The target is BgtE-5929, from Blumeria.

Target sequence: MRLLRLASIIALHGHLVTVSSYNYYRCLSGVRFPKAKIHLLGTQIRNKADGHRIKYIDIEDGMPIYEFDTQVINNVRHLYLIKANLATEALWVMEEINEVRKYCNPT

Starting minibinder: NPPPSPAERAMIIQRIRRRLRRIRRLMRDYAAAAAGDSEEAEERVEFLAEAIKYNLRELVRLFRELLQ

Predicted starting complex, target first:
């Protein structure tokens, strides 16, 4: 029996713990949002709770689209949007630049 | 503020076209929802009215950028 078998089990467990520690939505411009913030906004949307800063701006695929943030980067306006399925917990994050939407990737 | 260059004006015109297509779709969806009489249809009409209003304000903004 190889004595290094235990060491490789320990190294694998340490790697798994490190890999699981971080979650964002990253948009194509490099702007990112913590997943926890996005899921909190999604919960507020589904519960119709205190949506003072969340604007209803569109519907797509039968799902409402909400604007939750606006930034100006290099003199170009960036809109940050959530598309939410109100019947489930599913949601998508998008970046809109010049009236073109692109999905942000969970990372 | 200097006026937009020809390239910038072409970009703004494409943005206006995209915004107009979005507004047309919302108006079509509004008409469909307004034909219903359920509680869900009434809520959808209210949301669509707000979304159309928002997009019309954004369209006005684009025309102002074009004509500055």
């Amino acid at each position: 029996m190889r004595l290094l078998r235990l060491a490789s089990i320990i190294a694998l467990h340490g790697h798994l713990v490190t890999v699981s520690s971080y979650n964002y939505y990253r948009c194509l411009s490099g702007v990112r949002f913590p997943k926890a913030k996005i899921h909190l906004l999604g919960t507020q949307i589904r519960n119709k709770a205190d949506g003072h800063r969340i604007k209803y701006i569109d519907i797509e695929d039968g799902m409402p689209i909400y604007e939750f943030d606006t930034q100006v980067i290099n003199n170009v306006r960036h809109l940050y949007l959530i598309k939410a399925n109100l019947a489930t917990e599913a949601l998508w994050v998008m970046e809109e630049i010049n009236e073109v939407r692109k999905y942000c990737n969970p990372t | 503020n200097p006026p937009p260059s020809p390239a910038e004006r072409a970009m703004i015109i494409q943005r206006i076209r995209r915004r107009l297509r979005r507004i047309r779709r919302l108006m079509r969806d509004y008409a469909a929802a307004a034909a219903g009489d359920s509680e869900e249809a009434e809520e959808r009409v209210e949301f669509l009215a707000e979304a159309i209003k928002y997009n019309l304000r954004e369209l006005v903004r684009l025309f102002r950028e074009l004509l500055q």

All structures here, and the binding effects inferred from them, are computed rather than measured.

## Variant 1

Problem: On the binder, M27 and Y30 in helix 1 make no steady contact with the target, while L62 in helix 2 grazes target E99. What does M27R+Y30H+L62I do?

Solution: Predicted binding is improved, and this variant becomes the baseline. I62 packs against target E99, and binder Y54 gains packing against target E67. R27 and H30 stay out of contact. A closer fit of helix 2 may help, but no substitution can be credited alone.

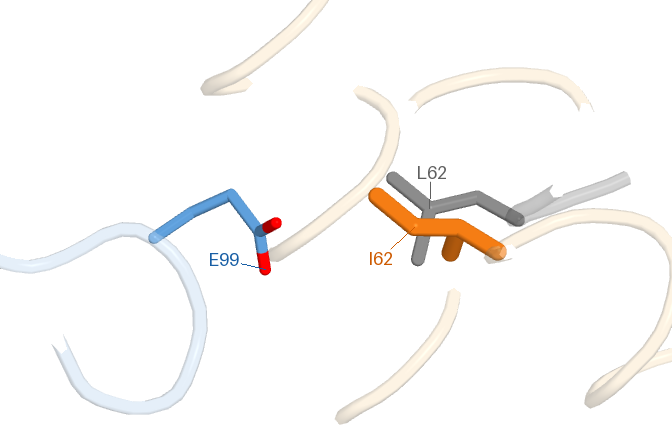
L62I beside target E99, with the old side chain gray, the new one orange and the target residue blue. These views use one predicted model apiece and draw its polar contacts as dashes; the text follows the consensus of the predictions, so the two can differ.

## Variant 2

Problem: Binder R19, in helix 1, forms salt bridges with target E96 and E99. In helix 2, F47 rests on target Y56, I59 and P64, and binder E50 brushes that same tyrosine. How does R19E+F47Y+E50L fare?

Solution: It comes out far behind in the prediction, with no reliable placement on the target. R19E puts a negative charge where two target glutamates meet the binder, so repulsion is a plausible cause, though the other substitutions may contribute.

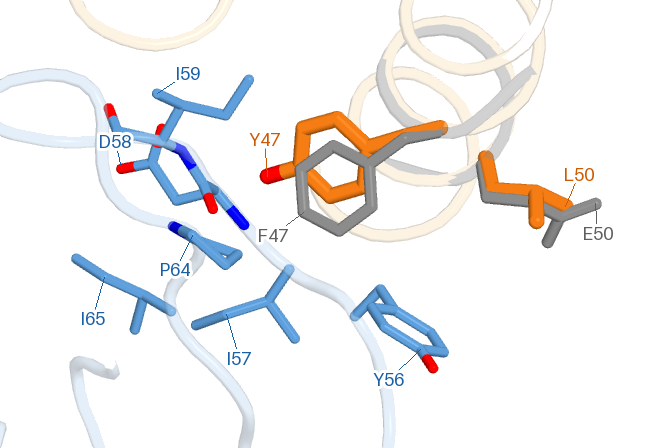
F47Y and E50L, overlaid on the baseline pose near target Y56, I59 and P64.

## Variant 3

Problem: In binder helix 1, R18 contacts target N98, E99 and V100, while R22 pairs with target D58 and E96 and hydrogen-bonds to the target's E99 backbone. In helix 2, A51 sits against target I57. What follows from R18K+R22Q+A51L?

Solution: Predicted binding is much weaker, and the arrangement of the complex is uncertain. Glutamine cannot form salt bridges, lysine offers fewer hydrogen bonds than arginine, and leucine may crowd the space alanine fills. Any of these could matter.

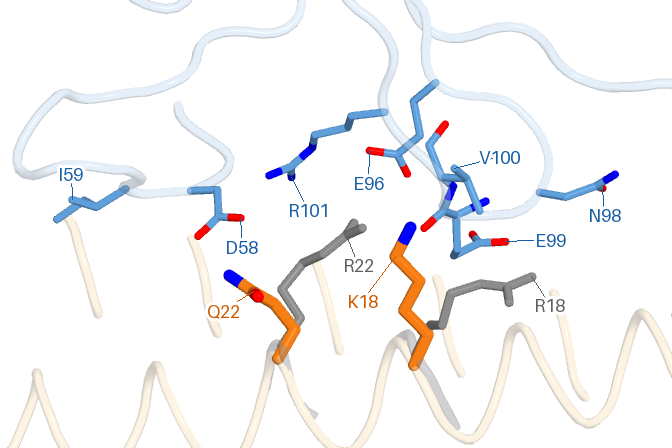
R22Q and R18K, overlaid on the baseline pose near target D58, E96, N98 and E99.

## Variant 4

Problem: Binder R25, in helix 1, forms a salt bridge with target D58 and a hydrogen bond to the backbone of target I59. In helix 2, A51 touches target I57, and E58 pairs with target R77. What about R25I+A51M+E58K?

Solution: This is expected to be a far weaker binder, and it finds no dependable pose. Removing two charge pairs and setting a lysine opposite target R77 probably hurts, as may the bulk of methionine.

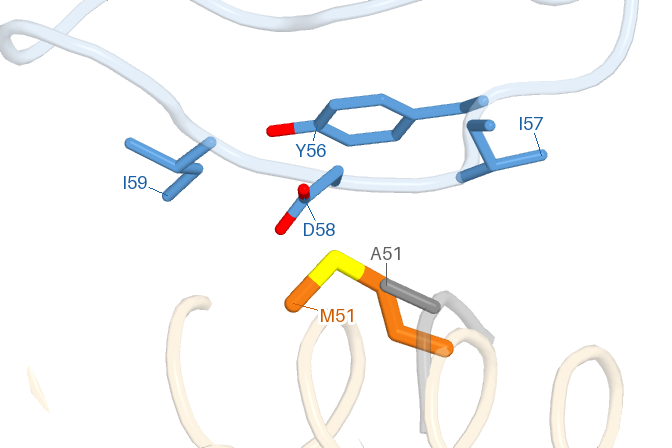
A51M beside target Y56, I57, D58 and I59.

## Variant 5

Problem: Binder R25 engages target D58 and I59. One turn along helix 1, D29 has no steady partner, while I62 in helix 2 lies against target E99. How does R25K+D29L+I62L compare?

Solution: It comes out ahead in the prediction and is the new baseline. K25 keeps the salt bridge and backbone hydrogen bond without arginine's closeness to the positive target R101. L29 adds hydrophobic packing on target I59. Either could explain the gain, which comes even though the restored L62 only grazes target E99 and binder R22 loses target D58.

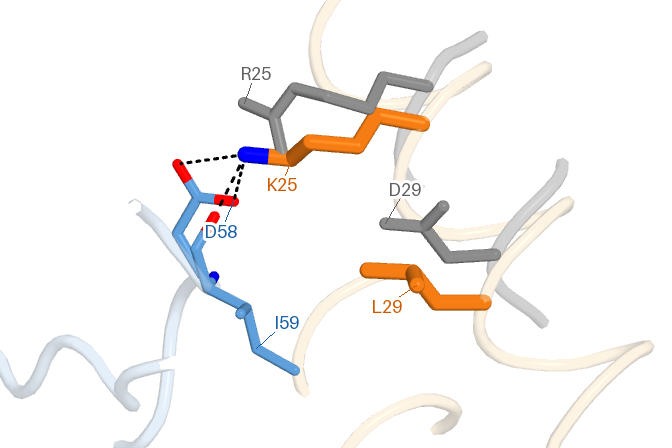
R25K and D29L beside target D58 and I59.

## Variant 6

Problem: Binder I12 in helix 1 and D37 in the loop have no lasting target contacts. R61, in helix 2, lies near the like-charged target R77. What is the effect of I12L+D37G+R61P?

Solution: Predicted binding is essentially unchanged, so the baseline stays. None of the new residues holds a contact with the target. Relief of repulsion might offset proline's cost to the helix, or these positions may simply matter little.

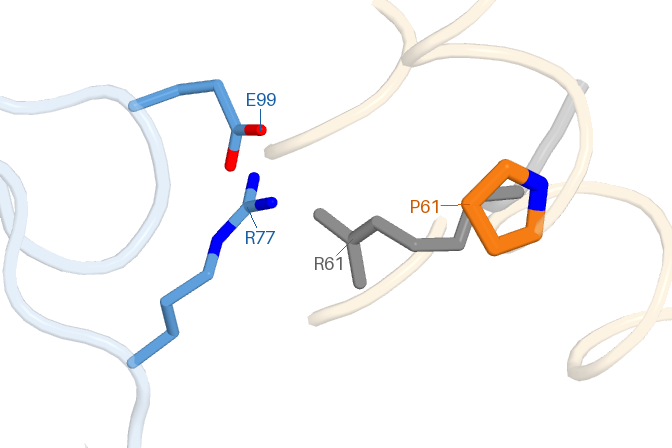
R61P with target R77 and E99.

## Variant 7

Problem: Binder R19 pairs with target E96 and E99, and binder K25 with target D58. In helix 2, Y54 leans on target I57 and hydrogen-bonds to target E67. Where does R19L+K25R+Y54A land?

Solution: The combination is expected to reduce affinity sharply, and no trustworthy pose emerges. Earlier baselines accommodate R25, so the likelier causes are the lost charge at position 19 and the lost ring at 54.

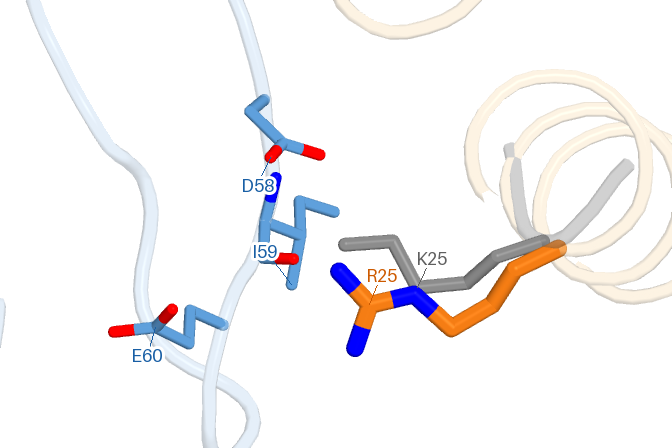
K25R, overlaid on the baseline pose near target D58, I59 and E60.

## Variant 8

Problem: Binder R22 forms a salt bridge with target E96, and both packs against target E99 and bonds to its backbone. It also sits near the positive target R101. What does R22Y do on its own?

Solution: Predicted binding is greatly reduced, and the binder can no longer be placed with confidence. Arginine's charge and flexible reach appear to be worth far more than any repulsion from target R101, and a rigid, neutral tyrosine supplies neither.

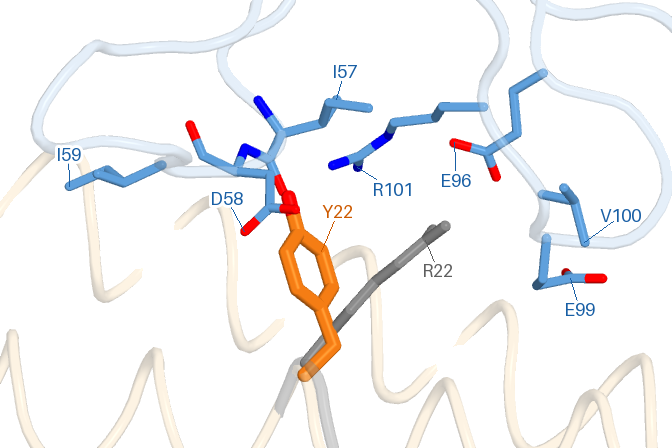
R22Y, overlaid on the baseline pose near target D58, E96, E99 and R101.

## Variant 9

Problem: Binder L26, in helix 1, packs against target D58. How does the complex respond to L26A?

Solution: The variant falls far behind in the prediction. A26 makes no steady target contact. Leucine may shelter the neighboring salt bridges or support the binder's helices, since one lost contact hardly explains so large a drop.

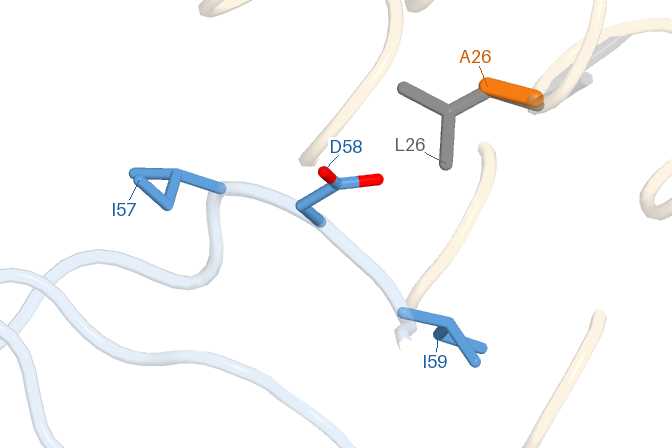
L26A beside target I57, D58 and I59.

## Variant 10

Problem: Binder E50 only skims target Y56. What happens when E50D shortens it by one carbon?

Solution: Predicted binding stays about the same, and the substitution is not kept. D50 loses the glancing contact, which presumably contributes little.

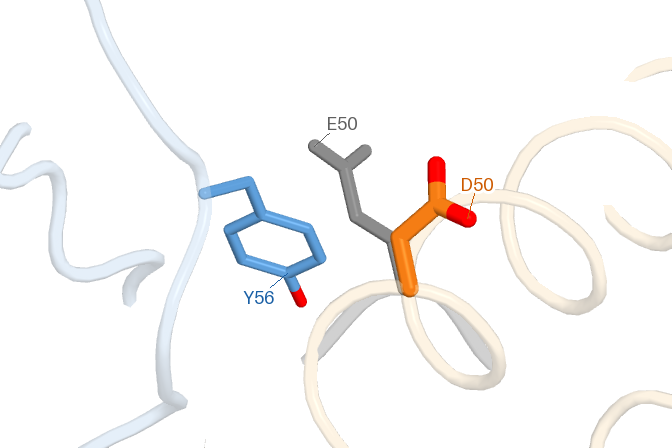
E50D near target Y56.

## Variant 11

Problem: Binder E43, early in helix 2, forms a salt bridge with K48 in a target loop. Does the same shortening, E43D, matter here?

Solution: The variant comes out level in the prediction and is not adopted. D43 hardly reaches target K48, suggesting that this outlying salt bridge is dispensable.

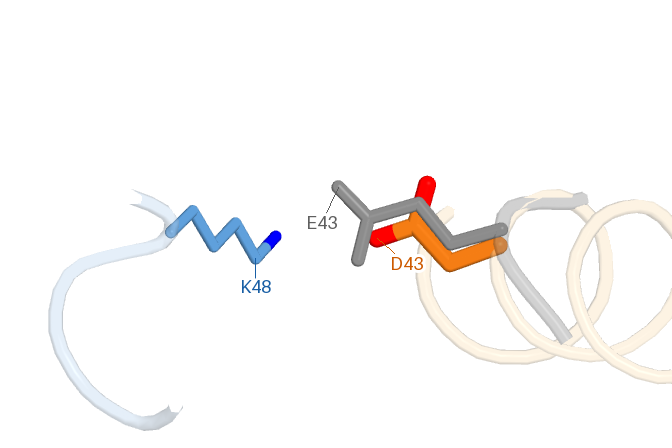
E43D near target K48.

## Variant 12

Problem: Binder Y54 lays its ring on target I57 and hydrogen-bonds to target E67. What does removing its hydroxyl with Y54F do?

Solution: Predicted binding is about unchanged, and the baseline keeps tyrosine. F54 still packs against target I57, so the hydrogen bond seems optional. Elsewhere, binder R61 gains packing on target R77, while binder L29 loses it on target I59.

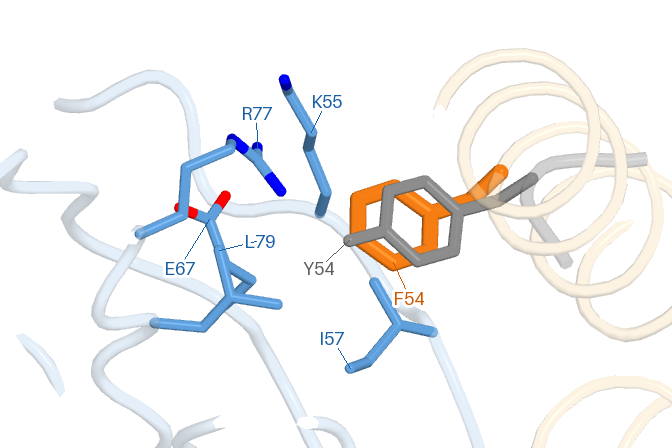
Y54F among target K55, I57, E67, R77 and L79.

## Variant 13

Problem: Binder L29 touches target I59, binder Y54 meets target I57 and E67, and binder E58 pairs with target R77. What comes of trimming all three with L29V+Y54F+E58D?

Solution: A much weaker binder is expected. F54 still packs and binder D58 keeps the salt bridge, but V29 and binder L48 both come away from target I59. Binder R22 trades target E99 for target D58. Since Y54F alone is neutral, the other two substitutions, or the combination, probably shift how the binder sits.

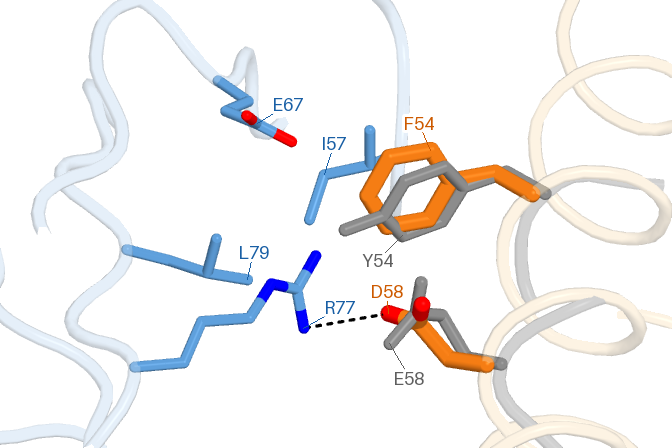
Y54F and E58D with target I57, E67, R77 and L79.

## Variant 14

Problem: Binder R19 bridges to target E96 and E99 and packs against the latter. How does the polar but uncharged replacement R19Q perform?

Solution: Predicted binding is weaker. Q19 just brushes target E99, and binder L29 and L48 lose their packing on target I59. New packing along helix 2 apparently cannot make up for the lost salt bridges, which points to a need for positive charge here.

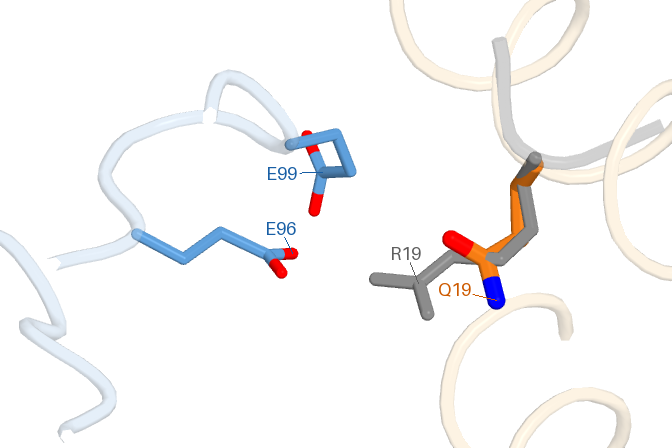
R19Q beside target E96 and E99.

## Variant 15

Problem: In the current baseline, binder F47 packs against target Y56. What happens when F47N replaces its ring with a small amide?

Solution: The substitution is expected to enhance affinity, and it joins the baseline. N47 still rests on target Y56, and binder A51 now does too. The smaller side chain may let helix 2 settle closer to this target strand.

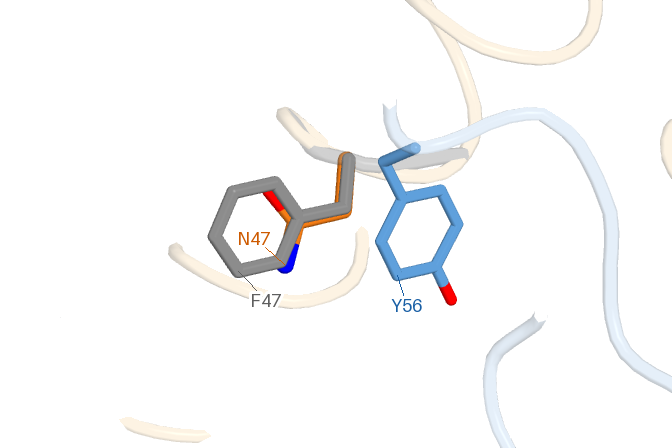
F47N beside target Y56.

## Variant 16

Problem: Binder R18 lies on target E99 and V100, binder R22 engages target E96 and E99, and binder E58 pairs with target R77. What does R18K+R22Q+E58D bring?

Solution: Predicted binding is far weaker, with no convincing pose. Losing the charge at position 22 is a likely cause, in line with R22Y, although the two conservative substitutions cannot be cleared.

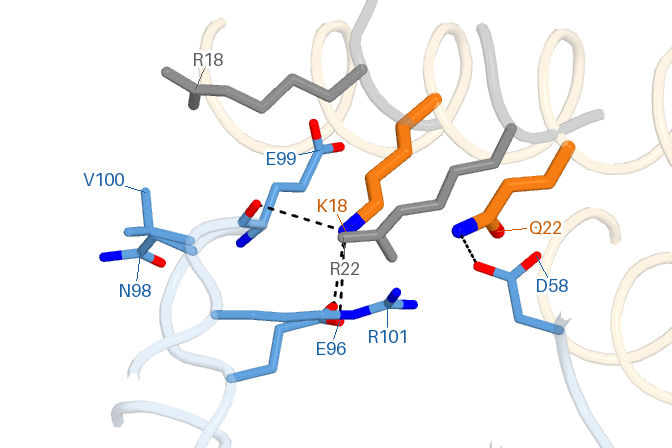
R22Q and R18K near target D58, E96, N98, E99 and V100.

## Variant 17

Problem: Binder E42, in helix 2, has no steady target partner. What does reversing its charge with E42R do?

Solution: The prediction shows little change in binding, and the baseline stands. R42 also makes no lasting contact, which probably explains the tolerance. Binder L26 packs against target D58 again, a contact the baseline now lacks, without evident benefit.

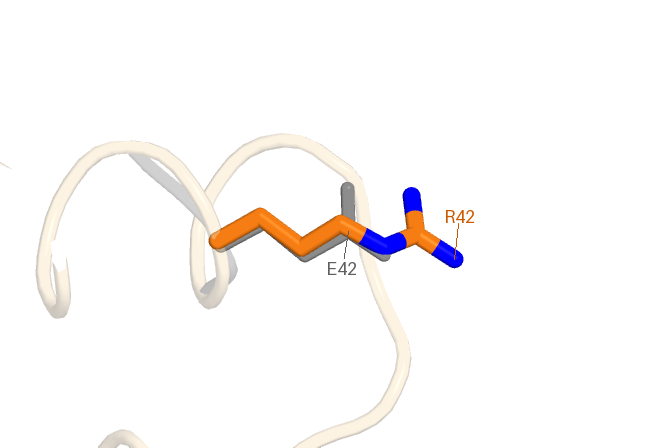
E42R, with no target residue near enough to be drawn.

## Variant 18

Problem: Binder R22 holds target E96 and E99. In helix 2, N47 rests on target Y56 and L48 on target I59. How does R22K+N47G+L48E turn out?

Solution: It is expected to reduce affinity greatly, and its position on the target is unresolved. Lysine keeps the charge but not arginine's hydrogen-bonding geometry, glycine can loosen a helix, and glutamate suits an isoleucine partner poorly. Their shares cannot be separated.

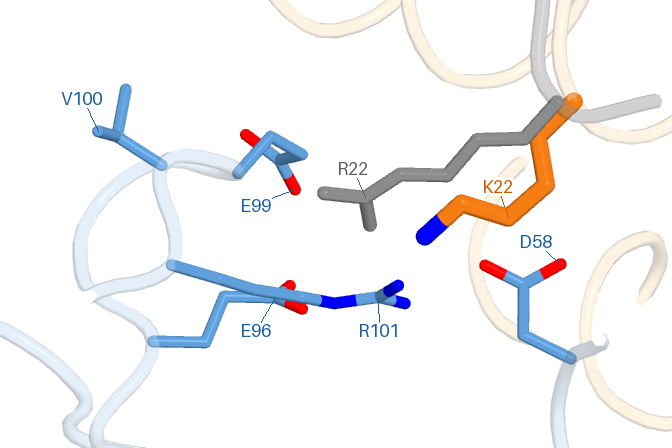
R22K near target D58, E96, E99, V100 and R101.

## What the predictions favor

The best design is variant 15, which carries R25K+M27R+D29L+Y30H+F47N relative to the start. Its predicted binding is much stronger than the starting design's, and its interface is modelled with confidence.

Final sequence: NPPPSPAERAMIIQRIRRRLRRIRKLRRLHAAAAAGDSEEAEERVENLAEAIKYNLRELVRLFRELLQ

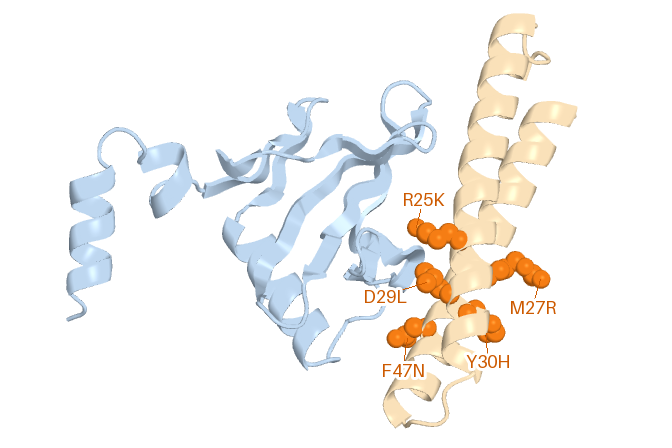
The final complex, with the target pale blue, the binder pale orange and side chains that differ from the start as orange spheres.

On binder helix 1, the predictions favor long, positive side chains facing the target's acids. R15, R18, R19 and R22 gather around target E96 and E99, with single substitutions supporting arginine at 19 and especially 22. Binder K25 pairs with target D58. Leucine is strongly preferred to alanine at binder position 26, and leucine at 29 reaches target I59.

On helix 2, they favor a close fit along the target strand from Y56 to I59. The binder supplies a compact N47, a hydrophobic L48, a small A51, an aromatic ring at 54 and a hydrogen bond from N55 to the target backbone, while its E58 pairs with target R77. Binder positions 42, 43 and 50 tolerate the substitutions tried.

The clearest things to avoid are neutralizing binder R19 or R22 and truncating L26. Bulk at 51, an acid at 48, loss of the ring at 54, and a shorter or positive side chain at 58 also accompany large predicted losses, though only in combination with other substitutions.